# Side-chain replacements in a minibinder against a Microvirga macro domain

A protein surface that mixes hydrocarbon, small polar groups and charges poses an awkward problem: a binder has to cover the greasy parts without burying polar groups that lack partners. The site on this macro domain-containing protein from Microvirga was such a surface, with leucine, valine and proline lying among serine, glutamine and charged residues.

Target sequence: MIREIRGNALQTEAMVIGHGTNCIGAMGKGFAEAIAETWPHVKREFKCLHSSVPTIRGTRPNTSVAPSLLGTVQFVGVTEVGLRRRLRPNLAAIANLFIQLEVGTDRRRVEYDAVRSSLTSSRDQMLAGIILDSRRPDEVIHPTSLALPRIGAGLSGGDWPTIRAIIDEVFRASPIDVTIYVQ

Starting 68-residue minibinder: MVIRVLDDGIEIARNGEDAVAAVFFRPQGSDRPAPLIGVVEADDPAELPALAQALARHYVRRWREARR

Structure prediction before any mutation:
Amino acid sequence: MIREIRGNALQTEAMVIGHGTNCIGAMGKGFAEAIAETWPHVKREFKCLHSSVPTIRGTRPNTSVAPSLLGTVQFVGVTEVGLRRRLRPNLAAIANLFIQLEVGTDRRRVEYDAVRSSLTSSRDQMLAGIILDSRRPDEVIHPTSLALPRIGAGLSGGDWPTIRAIIDEVFRASPIDVTIYVQ
Amino acid sequence: MVIRVLDDGIEIARNGEDAVAAVFFRPQGSDRPAPLIGVVEADDPAELPALAQALARHYVRRWREARR
Repeated sequence: MIREIRGNALQTEAMVIGHGTNCIGAMGKGFAEAIAETWPHVKREFKCLHSSVPTIRGTRPNTSVAPSLLGTVQFVGVTEVGLRRRLRPNLAAIANLFIQLEVGTDRRRVEYDAVRSSLTSSRDQMLAGIILDSRRPDEVIHPTSLALPRIGAGLSGGDWPTIRAIIDEVFRASPIDVTIYVQ
Repeated sequence: MVIRVLDDGIEIARNGEDAVAAVFFRPQGSDRPAPLIGVVEADDPAELPALAQALARHYVRRWREARR
């Protein structure tokens, strides 16, 4: 089932929160900034992944682009304790969706094929089972719910109706519940 | 940079001597970007290939089971 509700995706009963990211290792604006402030280790793992794959020179000074990440997803496990667990009782992971190469507001940066591919991979991995810690491969989760903001819209310049149609296509026949949070 | 394609379409990418490696899975015949299926980390970088293979075998087995 796919639904839209008014609210903050950081206050969700979903098992996974997904958000759009880039291939230059930047996690400092918009919803991504809120993710990084809430879970600093998610930002650390995101930057670690960027430094762990081949890169090419970016268009801006002192930037490097990791093209192999485009259209993929990185799941980073999170553990909520105490009062945070009451706010997000089922949350197990953040999904960093690599939907654009570089950042900028001068033109559309989101790539629709990358949105489709990263969401398809997210669906397939959620169904197959996610291993959040490679040193504990027997510890597997099968998340059945995904929370998304309006990924790819806004700063990245994407057409929301186009992105919404991609979300519908990927998850229509899936048992995964998708909740889209709109401001 | 080390990229290795395993029998099941597994690709391993690594920058130099990093203790971290990204693991990708490209099914035969796919022209989609290879999905990232995990990241492995070890105290000794020499352990990374074995950890990547173990992760890949778990993923492929579970992926086949989910599609049955």

Nothing was measured experimentally, so all structures and binding effects here are computational predictions. Each variant was compared with its parent, the best design up to that point.

## Variant 1: N15P, R32A, A42V and Y59F

N15P, R32A, A42V and Y59F together ranked lower than the starting design. Binder Asn15 had donated a hydrogen bond to the backbone of target Ser51, which proline cannot do, and binder Tyr59 had rested against target Gln125. Positions 32 and 42 had made little or no contact. The variant could not be placed reliably on the target, leaving the cause open.

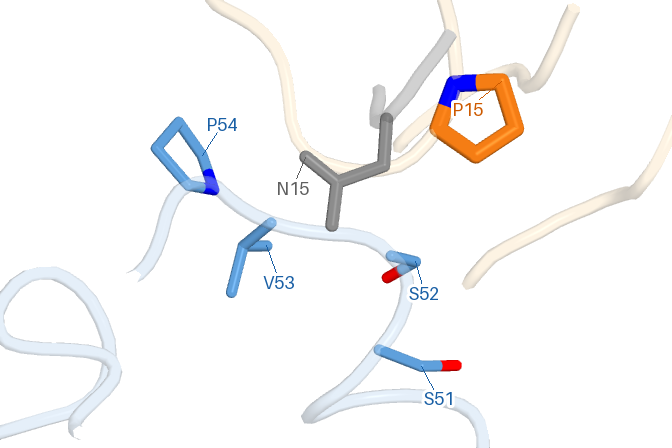
N15P near Ser51, Ser52, Val53 and Pro54, with the old side chain gray, the new one orange and target residues blue. The close-ups each come from a single predicted structure, whose polar contacts are dashed; the text counts only contacts that most of the models share.

## Variant 2: P33D and L36K

With P33D and L36K, the design ranked lower and its binding mode became uncertain. Binder Pro33 had only grazed target Leu70. Leu36, on a binder strand, had nestled against target Leu49, Thr72 and Gln74 while its backbone hydrogen-bonded to Gln125. Putting a charge in that partly nonpolar setting was plausibly costly.

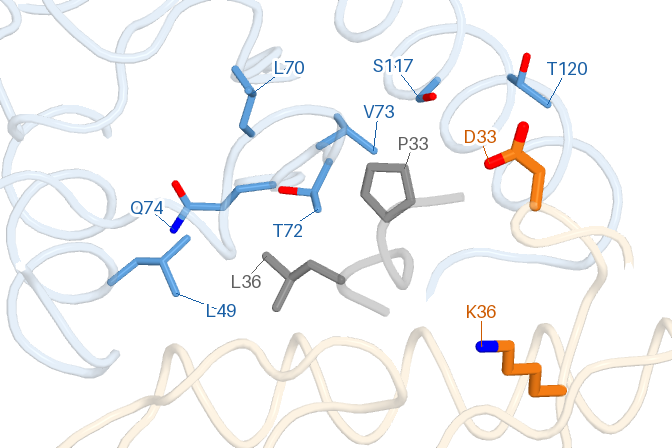
L36K and P33D overlaid on the parent's pose, near target Leu49, Leu70, Thr72 and Gln74.

## Variant 3: N15P and E41D

The pair N15P and E41D ranked lower. Binder Glu41 had sat close to target Glu45, and aspartate shortened the side chain while keeping the like charge. Proline again removed the donor at position 15. Without a dependable model of the complex, the two effects could not be separated.

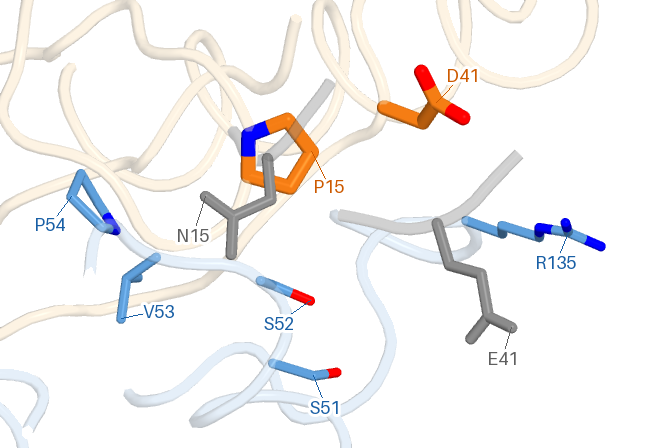
N15P and E41D overlaid on the parent's pose, near target Ser51, Ser52 and Arg135.

## Variant 4: L36F and E41Q

L36F combined with E41Q ranked lower, with no well-defined placement. Glutamine should have relieved any repulsion from target Glu45, so suspicion fell on the phenylalanine, whose rigid ring may have fitted poorly beside target Leu49, Thr72 and Gln74.

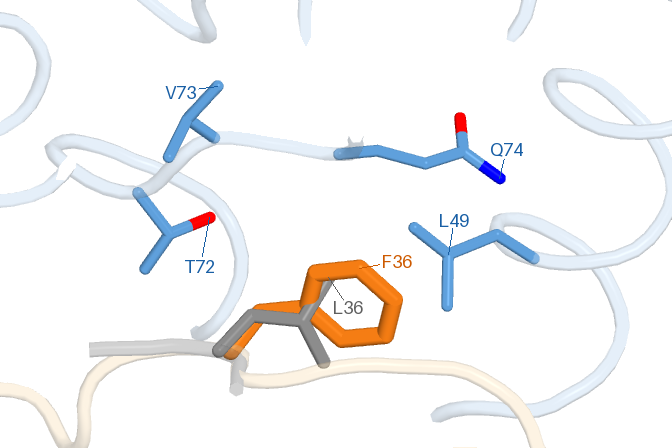
L36F beside target Leu49, Thr72, Val73 and Gln74.

## Variant 5: V39L and R62H

V39L and R62H ranked far higher, and this variant became the parent. Binder Val39 had scarcely reached target Leu49 and Ser134. The longer leucine settled against Leu49, and its backbone formed a hydrogen bond with Ser134. On the binder helix, His62 kept the arginine's contact with target Ala128 but gave up Val140, while nearby His58 gained contact with target Gly129. Better nonpolar packing at position 39 was an attractive explanation, although neither replacement was tested alone.

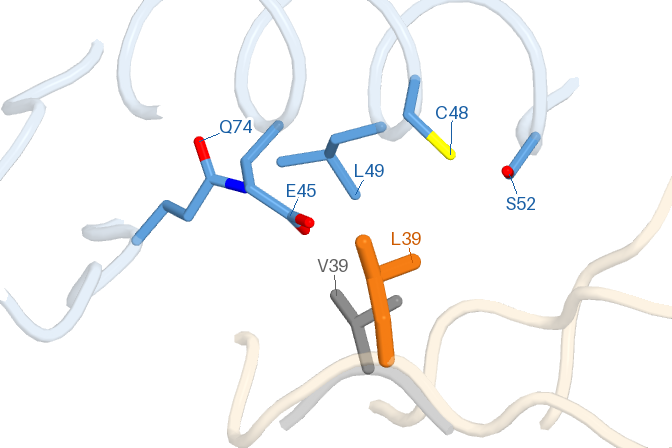
V39L among target Glu45, Cys48, Leu49, Ser52 and Gln74.

## Variant 6: V20P and H58A

Adding V20P and H58A gave a design that ranked far lower and lacked a credible bound arrangement. In the parent, binder Val20 only brushed target Cys48 and Ser52. His58 did more, lying against target Gly129 and Val140 and hydrogen-bonding to the backbone of Ala128. Alanine offers neither that reach nor a polar side chain, making it the likelier cause.

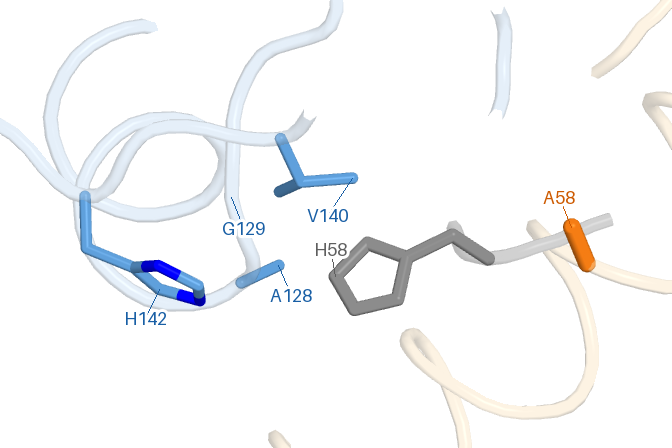
H58A overlaid on the parent's pose, near target Ala128, Gly129, Val140 and His142.

## Variant 7: N15P, P35I, A54R and A66K

The set N15P, P35I, A54R and A66K ranked higher and was carried forward. Binder Ile35 made firm contact with target Gln125, which proline had only skimmed. Arg54 met target Pro137, as alanine had, and Lys66 came within marginal reach of target Asp124. Pro15 made no consistent contact, but Asn15 had already been peripheral in this parent, which may explain why proline was now tolerated.

Elsewhere, binder Met1 gained a backbone-to-backbone hydrogen bond with target Ser52, and binder Val2 and Arg14 met target Val53 and Pro54, respectively. No single replacement could be credited.

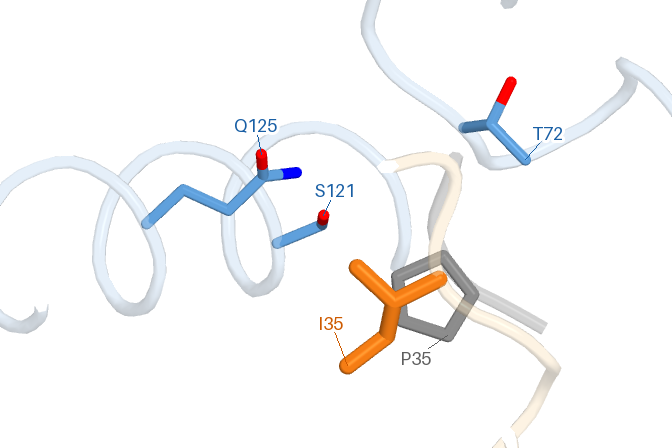
P35I beside target Thr72, Ser121 and Gln125.

## Variant 8: R32W, V40K, R54Y and L55I

R32W, V40K, R54Y and L55I ranked far lower as a group. Tryptophan could not preserve the salt bridge that binder Arg32 made with target Asp124 in the parent. The other replacements put a charge near target Ser134 and reshaped the side chains facing target Pro137 and Ile131. Any of these might have contributed, and the modelled complex was too uncertain to tell.

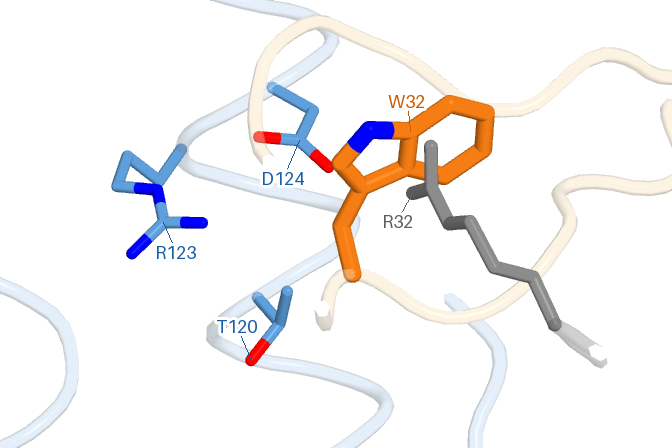
R32W overlaid on the parent's pose, near target Thr120, Arg123 and Asp124.

## Variant 9: A34V, L36I, L55F and Y59Q

The variant carrying A34V, L36I, L55F and Y59Q ranked far lower, with its position on the target unresolved. Binder Ala34 had been marginal, but Leu36 had met its usual partners, Leu55 had leaned on target Ile131, and Tyr59 had covered target Gln125 and Ala128. Isoleucine branches nearer the backbone than leucine, phenylalanine is bulkier, and glutamine lacks tyrosine's flat ring, so several fits may have suffered at once.

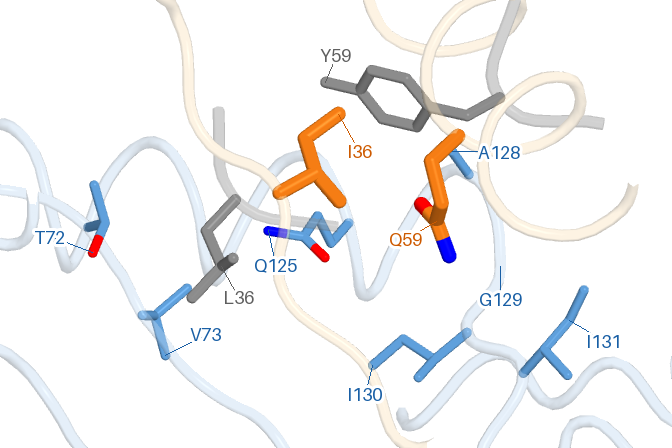
L36I and Y59Q near target Thr72, Gln125, Ala128 and Ile131.

## Variant 10: M1Y and L36Y

Two tyrosines, M1Y and L36Y, left the design ranked far lower and without a trustworthy pose. Binder Met1 had bonded to target Ser52 through its backbone, which tyrosine could in principle also do. Crowding by the ring at position 36, next to target Leu49 and Thr72, seemed the more likely problem.

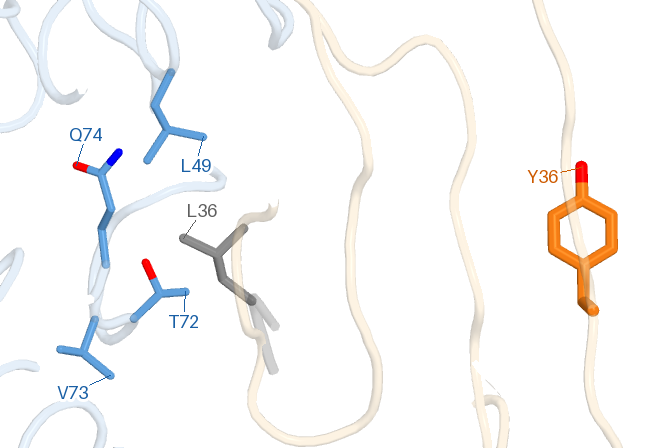
L36Y overlaid on the parent's pose, near target Leu49, Thr72, Val73 and Gln74.

## Variant 11: L36F and R54Y

L36F with R54Y ranked far lower. Rings replaced both the binder leucine facing target Leu49 and the flexible arginine beside target Pro137, and no convincing complex emerged. The result echoed the earlier aromatic replacements at position 36, though Tyr54 could have shared the blame.

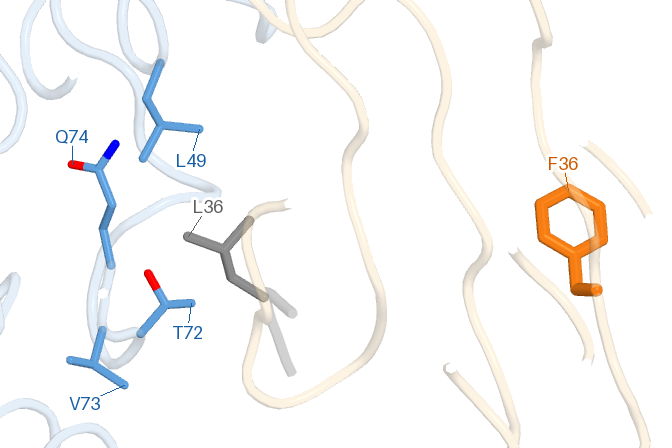
L36F overlaid on the parent's pose, near target Leu49, Thr72, Val73 and Gln74.

## Variant 12: E41D and H58A

After E41D and H58A, the design ranked far lower and could not be positioned with confidence. Binder Glu41 had been only lightly in touch with target Ser134. His58 in this parent hydrogen-bonded to the backbone of target Gly129 and fitted against Gly129, Ile131 and Val140. A second steep fall with alanine strengthened the inference that the histidine mattered.

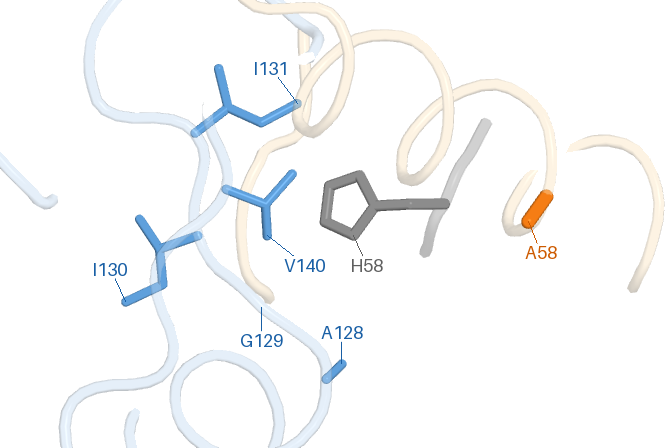
H58A overlaid on the parent's pose, near target Gly129, Ile131 and Val140.

## Variant 13: V20P and L51R

V20P and L51R ranked higher, giving a new parent. Binder Pro20 retained valine's contact with target Cys48 and added a backbone hydrogen bond to Ser52, perhaps because the ring held its loop in a suitable shape. Position 51 stayed clear of the target with either side chain, so contacts did not explain any effect of the arginine.

Binder Met1 traded its hydrogen bond for contact with target Val53 and Pro54, Pro15 met target Ser52, and the contacts of binder Val2 and Arg14 disappeared. Proline's acceptance here pointed further toward H58A as the trouble in variant 6.

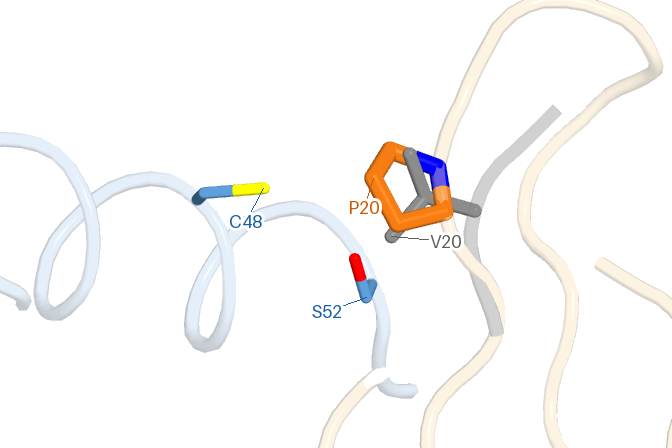
V20P beside target Cys48 and Ser52.

## Variant 14: L36Q and R54S

The combination of L36Q and R54S ranked far lower, and its binding geometry was unclear. Glutamine brought a polar amide to the spot where binder Leu36 had met target Leu49, while serine offered less surface to target Pro137. Since alanine had served at position 54 in earlier parents, the loss of leucine looked more suspect.

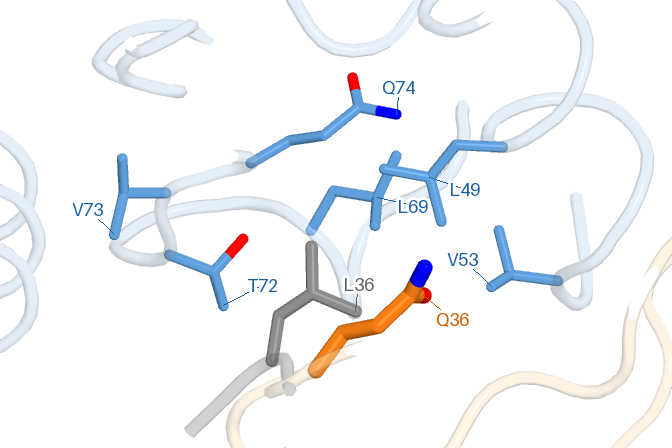
L36Q overlaid on the parent's pose, near target Leu49, Val53, Thr72 and Gln74.

## Variant 15: V23H, R54A, Y59F and K66R

V23H, R54A, Y59F and K66R ranked far lower, again without a reliable complex. Binder Val23 had made no regular target contact, so histidine there may have disturbed the binder's own fold. Arg54 had met target Pro137, Tyr59 had lain against target Asp124 and Gln125, and Lys66 had formed a salt bridge with Asp124 close to target Arg123. Removing a hydroxyl and enlarging a cation could both have upset this polar patch.

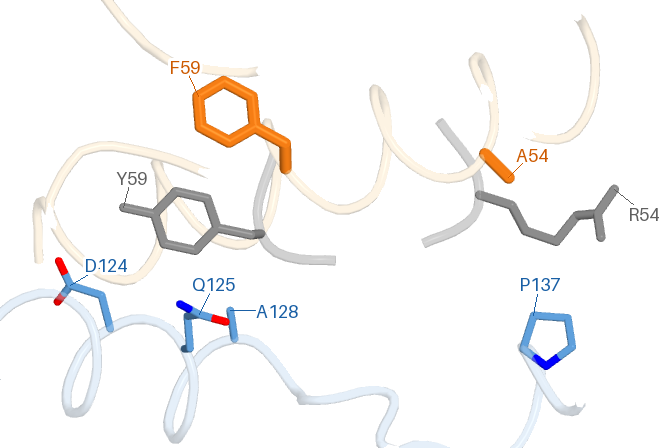
Y59F and R54A overlaid on the parent's pose, near target Asp124, Gln125, Ala128 and Pro137.

## The resulting design

Variant 13 was the best overall, ranking far higher than the start with a confidently predicted interface. It carried N15P, V20P, P35I, V39L, L51R, A54R, R62H and A66K.

Final sequence: MVIRVLDDGIEIARPGEDAPAAVFFRPQGSDRPAILIGLVEADDPAELPARAQRLARHYVRHWREKRR

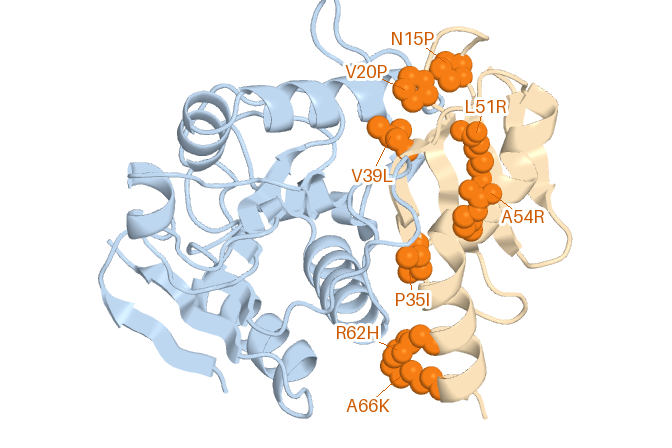
The whole final complex, with the target pale blue, the binder pale orange and side chains that differ from the start as orange spheres.

## What this target wants from a binder

The predictions favored leucines at binder positions 36 and 39, both against target Leu49, with backbone hydrogen bonds to target Gln125 and Ser134, respectively. Ile35 added contact with Gln125. In the binder loops, Pro15 and Pro20 suited the target surface around Cys48, Ser51 and Ser52, though both depended on the accompanying sequence.

Along the binder helix, the models favored Leu55 and His58 against target Ile131, Tyr59 over Gln125 and His62 at Ala128. Arg54 lay against target Pro137, while binder Arg57 and Lys66 formed salt bridges with target Asp138 and Asp124, respectively.

The predictions argued most consistently against replacing Leu36, whether with aromatic, polar, charged or beta-branched residues, and against trimming His58 to alanine. Variants altering Arg54, Leu55 or Tyr59 also ranked lower. Because every replacement came with others, these preferences remain inferences from combinations.